User: The target is a tail assembly chaperone.

Target sequence: MTSKNTPAAAEALGEIIPFAFEGKDFAVAPSSEWSFDAIEAYEEGRVLAFLREILDETSFKTLRAMKPKASVLGEFVGALQKAAGIAGN

Starting antibody Fv: VH: QVQLVQSGAEVKKPGSSVKVSCKASGYTSYLAYISWVRQAPGQGLEYLGYIFPILDSQNYNDKFKGRVTITADKSTSTAYMELSSLRSEDTAVYYCARDEEFSFKLDLEVWGQGTMVTVSS VL: DVVMTQSPLSLPVTLGQPASISCRSSQSLVDQLANTALYWFQQRPGQSPRRLIYKASNRDSGVPDRFSGSGSGTDFTLKISRVEAEDVGVYYCMQSIQKTVTFGQGTKLEIK

This is the structural model for those sequences.
């Protein structure tokens, strides 16, 4: 099995991509599986609606329970992008 | 890694239209915005608008409303900007620019080489 | 629309000396993720613009470390610690807090 953290391996298998943030475990769908609703939320700048669509239910609830400040939410999005193999600047 | 190659220079008469192409090569993401920016000789940068190809949604600068149309062909990784009812003041270099994936912002990371459009009688 | 105002518009600098370019926005550029939607571009004579700085303070790959961006909210600065001959050109700030992107007027940097 290739590394479970590689986006290419997860995308090829259609598997959920695990990642950690602030000592907690999260899972995000590979970008090939993102719904129209997720993509629309992204285009409209609706960050939390986007995250609800692409995180599994447990992961979204974990994030919500953290009650993150804007800066922490920004760091979370950065970590998610890196895990999904889609790096920002 | 991503490169944007634009179509060649155009000379147009007032009242006509021009359509400039912008082809992406290298690594590309279907979630990137394609923006168009122009620069008249000796002047600054002026934003025309963008297309988000996967949803076929566009946003235009109000100054060009009704005259600019931005389209994309996802199968060829090519965006197009058409400017109609050309005037001499539309003489400019027209650039395309592409955002990095998942920026949530129009950040214009990569630029094409520019296309000179000259409008003269 | 967000108005972007650059100062100075013309910047003659002695080779090897520092340069500083100011950019001010008519509203805050801080977004819901605490990122600042402020970008700096360099346009060398006869070339396309090239992005230097993204999100106010992050250098793009391949940009020399003599370039730095700073600022917050509505007041931003691009600094060049030691100007070199290849730095000649026009520098633009840009905001994208809104979908209608706007640029500053540009600052022409020249070696005197």
């Amino acid at each position: 099995m290739t590394s479970k953290n590689t986006p290419a391996a997860a995308e090829a298998l259609g598997e959920i991509i695990p990642f950690a943030f602030e000592g907690k475990d999260f899972a995000v769908a590979p970008s090939s599986e993102w719904s129209f609703d997720a993509i629309e939320a992204y285009e409209e700048g609706r960050v939390l609606a986007f995250l609800r669509e692409i995180l599994d239910e447990t992961s979204f609830k974990t994030l919500r329970a953290m009650k993150p400040k804007a800066s922490v939410l920004g760091e979370f999005v950065g970590a998610l992008q890196k895990a999904a193999g889609i790096a920002g600047n | 890694q991503v490169q944007l190659v634009q179509s060649g220079a155009e000379v147009k008469k007032p009242g006509s239209s021009v359509k400039v192409s912008c082809k992406a090569s290298g690594y590309t993401s279907y979630l990137a915005y394609i923006s168009w920016v122009r620069q008249a000789p000796g002047q600054g940068l002026e934003y025309l608008g963008y297309i988000f190809p996967i949803l076929d949604s566009q946003n235009y600068n109000d100054k060009f409303k009704g005259r600019v149309t931005i389209t994309a062909d996802k199968s060829t990784s090519t965006a197009y900007m058409e400017l109609s009812s050309l005037r001499s003041e539309d003489t400019a270099v027209y650039y395309c620019a592409r955002d990095e994936e998942f920026s949530f912002k129009l950040d214009l990371e990569v630029w094409g080489q520019g296309t000179m459009v000259t409008v003269s009688s | 629309d967000v108005v972007m105002t650059q100062s100075p518009l013309s910047l003659p600098v002695t080779l090897g000396q520092p340069a500083s370019i100011s950019c001010r926005s008519s509203q805050s550029l801080v977004d819901q993720l605490a990122n600042t939607a402020l970008y700096w571009f360099q346009q060398r004579p006869g070339q396309s613009p090239r992005r230097l700085i993204y999100k106010a303070s992050n250098r793009d790959s391949g940009v020399p470390d003599r370039f730095s961006g700073s600022g917050s909210g509505t007041d931003f600065t691009l600094k060049i610690s030691r100007v070199e001959a290849e730095d000649v050109g026009v520098y633009y700030c840009m905001q994208s807090i809104q979908k209608t992107v706007t640029f500053g007027q540009g600052t022409k940097l020249e070696i005197k």

Advisor: All structures and binding outcomes here are a model's predictions, not assay measurements.

User: With binder chains marked H: and L:, target residues unprefixed, and each chain numbered sequentially, what does H:p.Tyr50Met/H:p.Glu100Met do?

Advisor: H:Tyr50 in CDR-H2 grazes Glu43, and H:Glu100 in CDR-H3 rests on Gly88. Predicted binding is about unchanged, so the starting design remains the incumbent. Neither methionine finds a steady partner, suggesting that the old contacts contribute little at this stage.

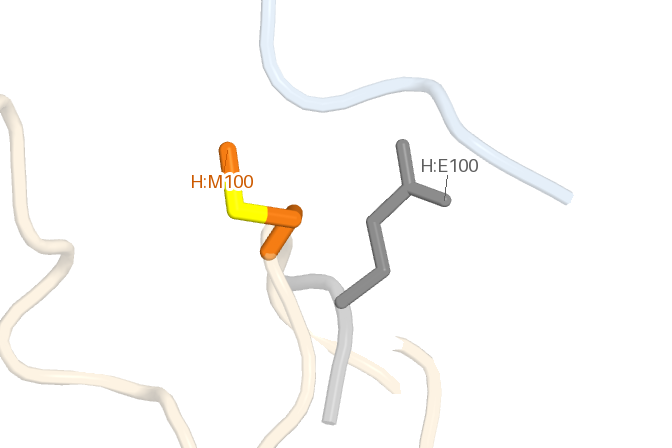
H:p.Glu100Met, with the old binder overlaid on the new pose, the old side chain gray and the new orange; target residues, otherwise blue, are too distant to appear. Only one of the repeated predictions is pictured each time, with dashes for its possible hydrogen bonds; a bond that most other predictions lack is treated as absent in the text.

User: What about H:p.Tyr30Ile/H:p.Tyr33His?

Advisor: These CDR-H1 tyrosines hydrogen-bond to the backbones of Ser31 and Glu43, respectively. The variant is predicted to boost binding and becomes the incumbent. H:Ile30 lies against Trp34, while H:His33 and H:Tyr50 both hydrogen-bond to Glu43. Either the hydrophobic contact or the polar pairing could be responsible.

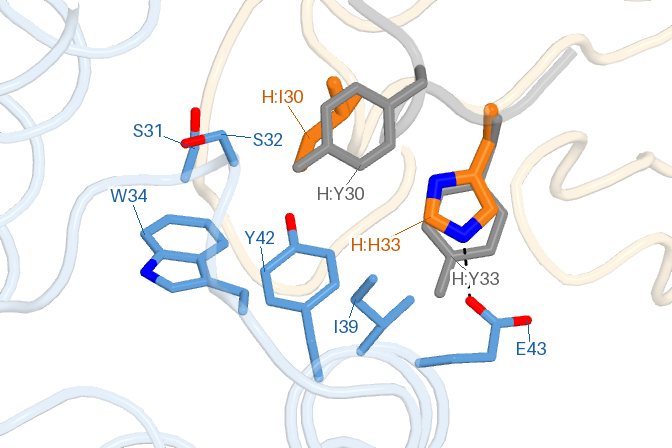
H:p.Tyr30Ile/H:p.Tyr33His with target Ser31, Trp34 and Glu43.

User: And H:p.Leu31Arg/H:p.Tyr50Ile?

Advisor: H:Leu31 sits against Trp34 and Tyr42, and H:Tyr50 bonds to Glu43. This pair is predicted to diminish binding sharply. H:Arg31 trades the aromatic patch for Ser31 and a salt bridge with Glu11, while Glu43 loses its bonds to H:50 and H:His33. The new contacts apparently cannot repay these losses.

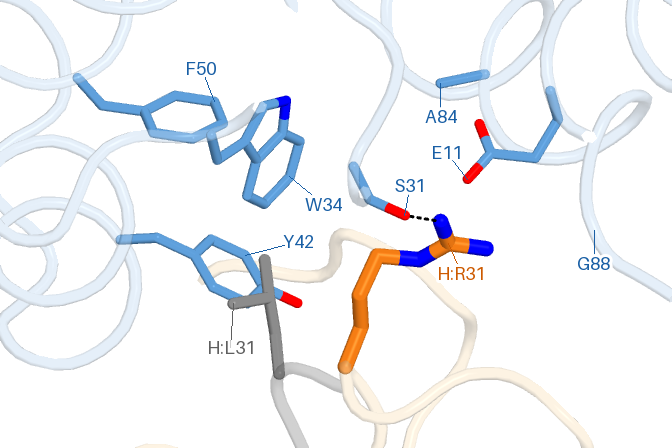
H:p.Leu31Arg with target Glu11, Ser31, Trp34 and Tyr42.

User: How does H:p.Leu31Phe/H:p.Phe102Thr fare?

Advisor: H:Leu31 touches Trp34 and Tyr42; H:Phe102 in CDR-H3 touches Trp34 and Gln81. The swaps are predicted to diminish binding. H:Phe31 keeps both partners, whereas H:Thr102 leaves Trp34, meets Tyr42 and hydrogen-bonds to Gln81. A small polar group may replace the ring poorly, though neither swap is isolated.

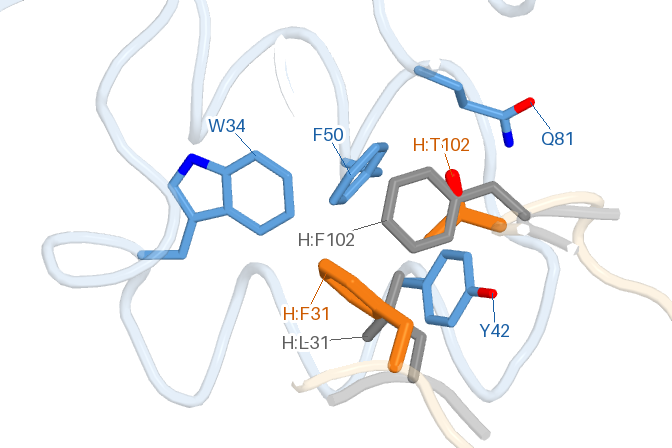
H:p.Leu31Phe/H:p.Phe102Thr with target Trp34, Tyr42, Phe50 and Gln81.

User: What happens with H:p.Leu31Gln/H:p.Phe52Trp?

Advisor: H:Leu31 covers Trp34 and Tyr42, and H:Phe52 in CDR-H2 lies on the helical Ile39 and Glu43. Predicted binding is greatly diminished. The complex cannot be modelled reliably, so contacts offer no explanation.

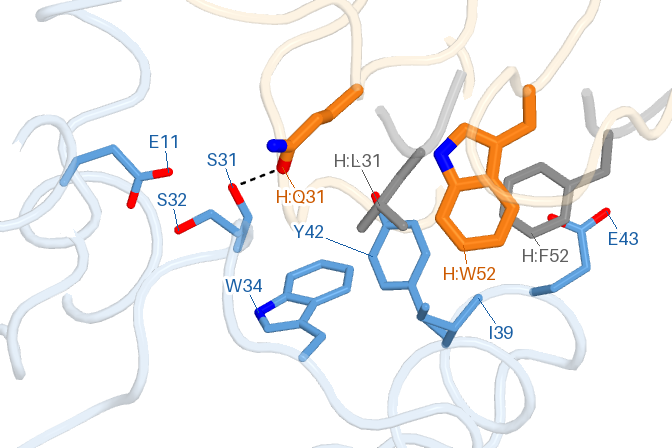
H:p.Leu31Gln/H:p.Phe52Trp with target Trp34, Ile39, Tyr42 and Glu43.

User: And H:p.His33Ile/H:p.Glu101His?

Advisor: H:His33 bonds to Glu43, while H:Glu101 only brushes Tyr42 and Gln81. Predicted binding holds about level, and the incumbent stays. H:Ile33 loses contact, but H:Ser57 picks up a bond to Glu43, and H:His101 meets Asn89 and bonds to the Gly88 backbone. Gains and losses plausibly cancel.

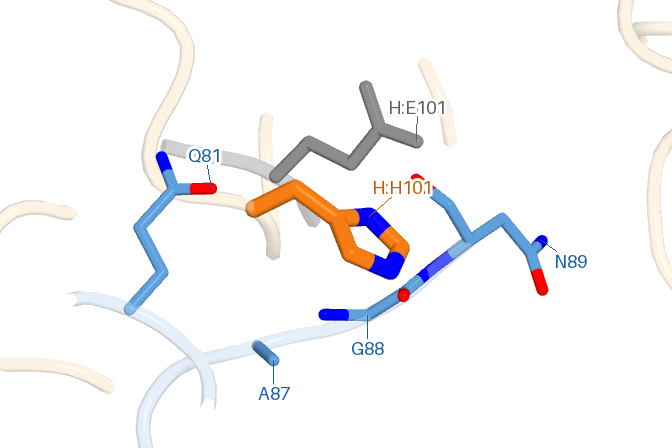
H:p.Glu101His with target Gln81, Gly88 and Asn89.

User: What does H:p.Leu55Gly do?

Advisor: H:Leu55 in CDR-H2 spans Phe36, Ile39, Glu40 and Glu43. Removing its side chain is predicted to diminish binding. Glycine scarcely reaches Glu43, which exchanges its bonds to H:His33 and H:Tyr50 for one to H:Ser57. Uncovering this partly hydrophobic helix face is the likely cost.

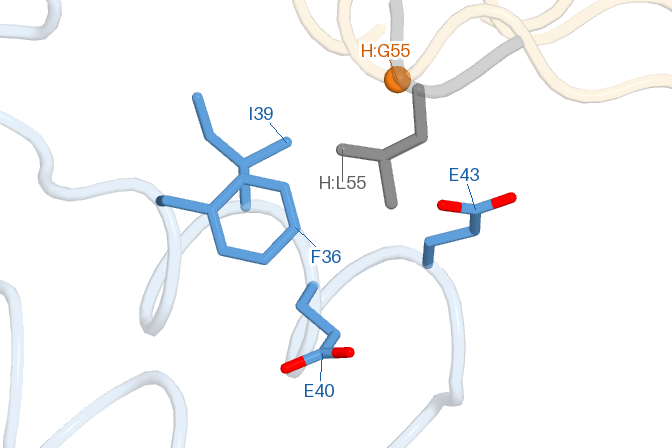
H:p.Leu55Gly with target Phe36, Ile39, Glu40 and Glu43.

User: How about H:p.Tyr50Trp/L:p.Ala34His?

Advisor: H:Tyr50 bonds to Glu43, and L:Ala34 in CDR-L1 nestles against Ala70 and Ser71. Together the swaps are predicted to diminish binding. Tryptophan, lacking the hydroxyl, merely skims Glu43, and histidine has no stable contact. Either larger side chain may fit badly.

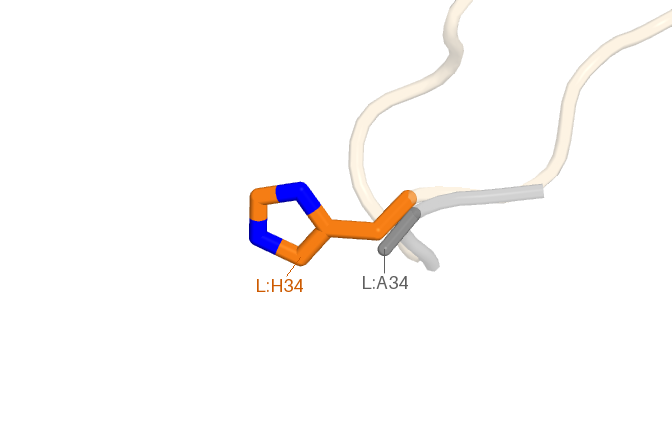
L:p.Ala34His, with the old binder overlaid on the new pose and no target residue near enough to draw.

User: And H:p.Phe104Val?

Advisor: H:Phe104 in CDR-H3 presses against Tyr42, Val47 and Phe50, its backbone bonding to Tyr42. Valine is predicted to diminish binding. It gives up all of these and just brushes Val77, probably being too short for this hydrophobic patch.

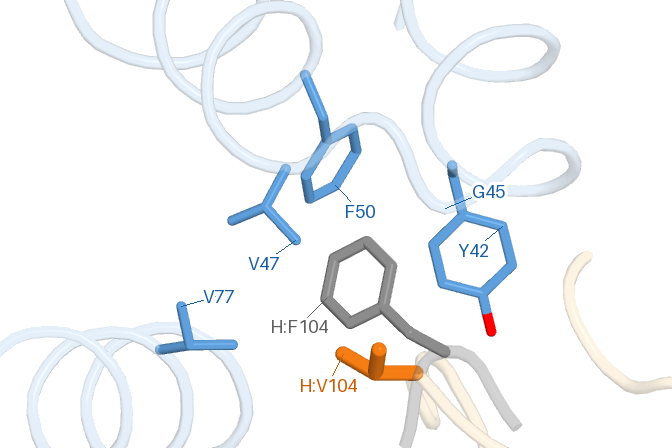
H:p.Phe104Val with target Tyr42, Val47, Phe50 and Val77.

User: What about H:p.Phe52Trp alone?

Advisor: H:Phe52 rests on Ile39 and Glu43. By itself, this swap is predicted to diminish binding severely, again without a dependable model of the complex. It could therefore account for the earlier paired result, perhaps because the indole is too bulky beside the helix.

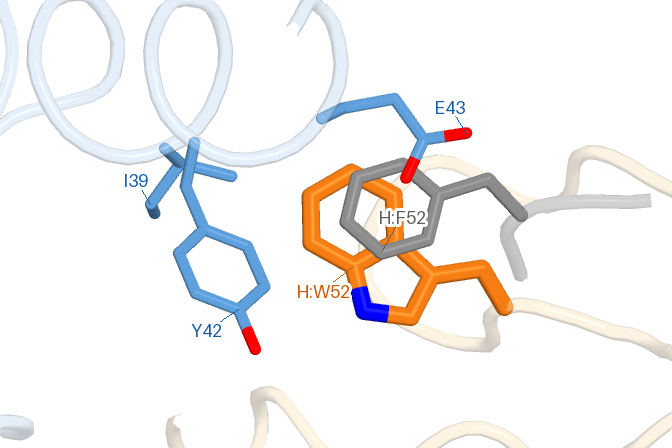
H:p.Phe52Trp with target Ile39, Tyr42 and Glu43.

User: How does H:p.Leu55Val compare with the incumbent?

Advisor: H:Leu55 reaches Phe36, Ile39, Glu40 and Glu43. Shortening it is predicted to diminish binding. Valine retains only a glancing contact with Ile39. As with glycine, reach seems to be lacking, and hydrophobicity alone does not supply it.

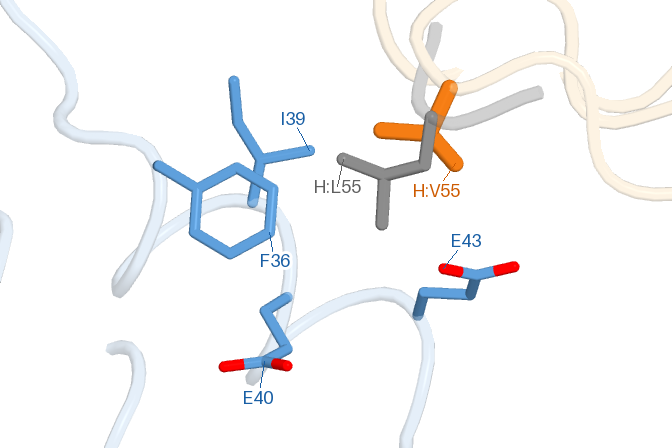
H:p.Leu55Val with target Phe36, Ile39, Glu40 and Glu43.

User: And H:p.Phe104Ile?

Advisor: The H:Phe104 ring contacts Tyr42, Val47 and Phe50. Isoleucine is predicted to diminish binding steeply. It keeps only Tyr42, while L:Leu33 loses Val77 and L:Ala34 loses Ala70. Both branched replacements point to a need for the broad ring, which may also help seat CDR-L1.

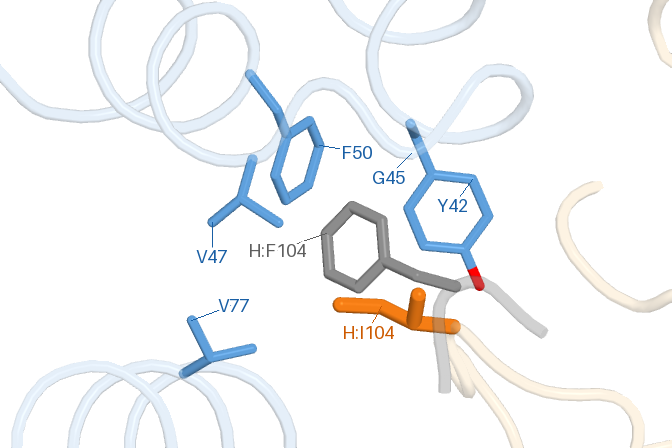
H:p.Phe104Ile with target Tyr42, Val47, Phe50 and Val77.

User: What comes of H:p.Ile30Lys/H:p.His33Arg?

Advisor: H:Ile30 touches Trp34, and H:His33 bonds to Glu43. This variant is predicted to boost binding greatly and takes over as incumbent. H:Lys30 has no steady partner, and H:Arg33 only grazes Tyr42 and Glu43. Elsewhere, the H:Leu31 backbone bonds to Tyr42, and the framework's L:Tyr54 to Asn89. The benefit may be indirect, through loop positioning or positive charge near acidic Glu43, and neither swap can be credited alone.

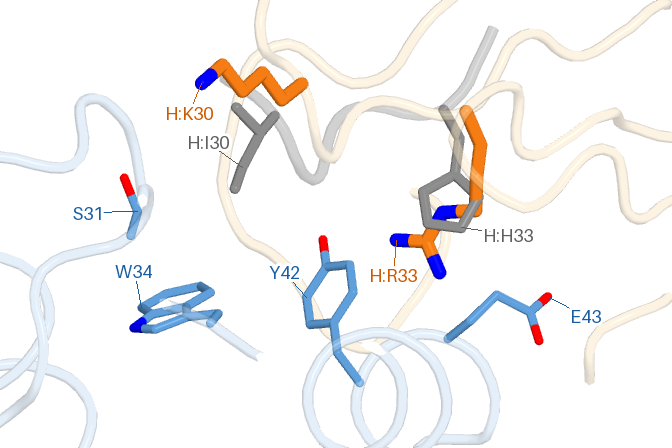
H:p.Ile30Lys/H:p.His33Arg with target Ser31, Trp34, Tyr42 and Glu43.

User: What does H:p.Phe102Leu do?

Advisor: H:Phe102 now lies among Tyr42, Phe50, Val77, Gln81 and Ile86. Predicted binding diminishes with leucine. It touches Trp34 and keeps Gln81, adding a backbone bond there, but loses the other four partners. The ring probably fills this hydrophobic site more completely.

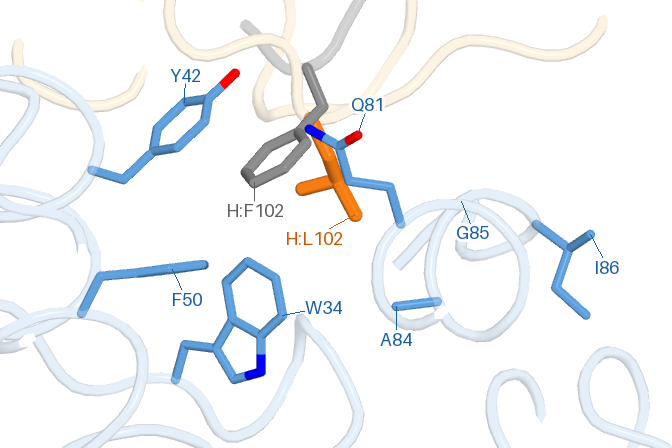
H:p.Phe102Leu with target Trp34, Tyr42, Phe50, Gln81 and Ile86.

User: And H:p.Ser29Trp?

Advisor: H:Ser29 in CDR-H1 makes no lasting target contact. The swap is predicted to boost binding, giving a new incumbent. Tryptophan makes none either, and two light-chain hydrogen bonds to Asn89 disappear, so the contacts leave this gain unexplained.

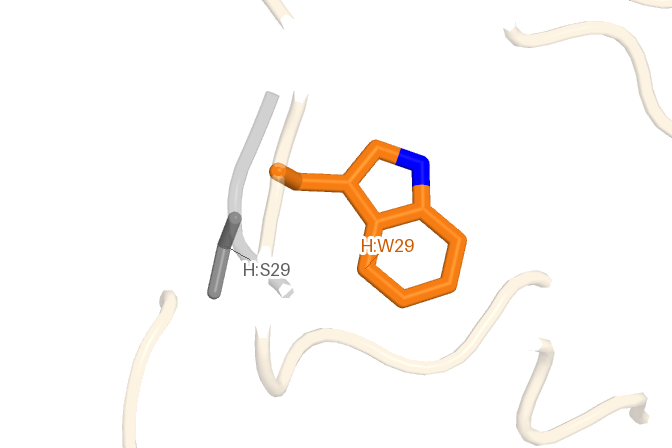
H:p.Ser29Trp, with no target residue near enough to draw.

User: How about H:p.Phe52His?

Advisor: H:Phe52 now covers Ile39, Tyr42 and Glu43. Histidine is predicted to diminish binding drastically. It retains only Glu43, and a new salt bridge from H:Arg33 to that residue does not compensate. Considered alongside tryptophan, this suggests that both ring size and hydrophobicity matter.

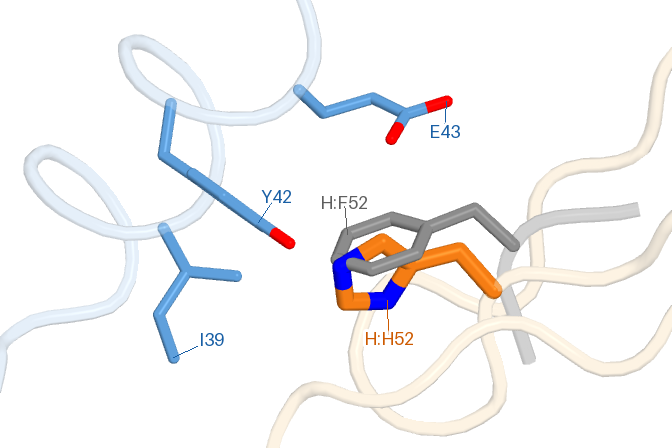
H:p.Phe52His with target Ile39, Tyr42 and Glu43.

User: And H:p.Ser103Tyr?

Advisor: H:Ser103 in CDR-H3 bonds to Tyr42 through its backbone. The variant is predicted to diminish binding. That bond survives, but those from H:Leu31 to Tyr42 and H:Glu100 to Asn89 vanish, possibly because the added bulk shifts the loops.

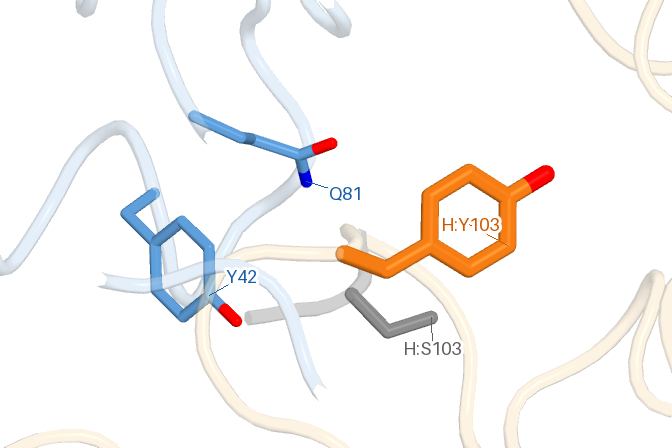
H:p.Ser103Tyr with target Tyr42 and Gln81.

User: Which design is best overall?

Advisor: The incumbent carrying H:p.Ser29Trp/H:p.Tyr30Lys/H:p.Tyr33Arg relative to the start. It is predicted to bind far better than the starting design, with a confidently modelled interface.

Final sequence: VH: QVQLVQSGAEVKKPGSSVKVSCKASGYTWKLARISWVRQAPGQGLEYLGYIFPILDSQNYNDKFKGRVTITADKSTSTAYMELSSLRSEDTAVYYCARDEEFSFKLDLEVWGQGTMVTVSS VL: DVVMTQSPLSLPVTLGQPASISCRSSQSLVDQLANTALYWFQQRPGQSPRRLIYKASNRDSGVPDRFSGSGSGTDFTLKISRVEAEDVGVYYCMQSIQKTVTFGQGTKLEIK

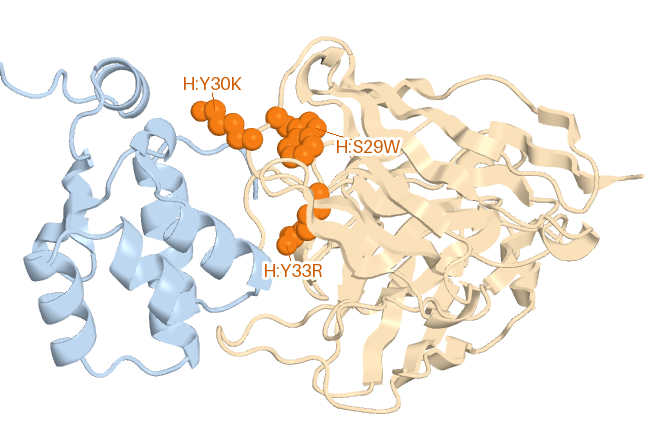
The whole final complex, target pale blue and binder pale orange, with side chains that differ from the start as orange spheres.

User: What does this target want from a binder?

Advisor: The predictions favor a closely fitted hydrophobic core: phenylalanines at H:102 and H:104 against the surface around Tyr42 and Phe50, with H:Phe52 and H:Leu55 along the Ile39 helix. Around it, the best design keeps H:Leu31 on Trp34 and Tyr42, H:Tyr50 bonded to Glu43, and small residues at H:103 and L:34, although H:31, H:50 and L:34 are changed only in pairs.

The predicted gains come from CDR-H1, with tryptophan at H:29 and basic residues at H:30 and H:33 together, despite little direct contact. The predictions argue against shortening H:Leu55, giving up the rings at H:102 or H:104, adding bulk at H:103, and making H:Phe52 larger or more polar.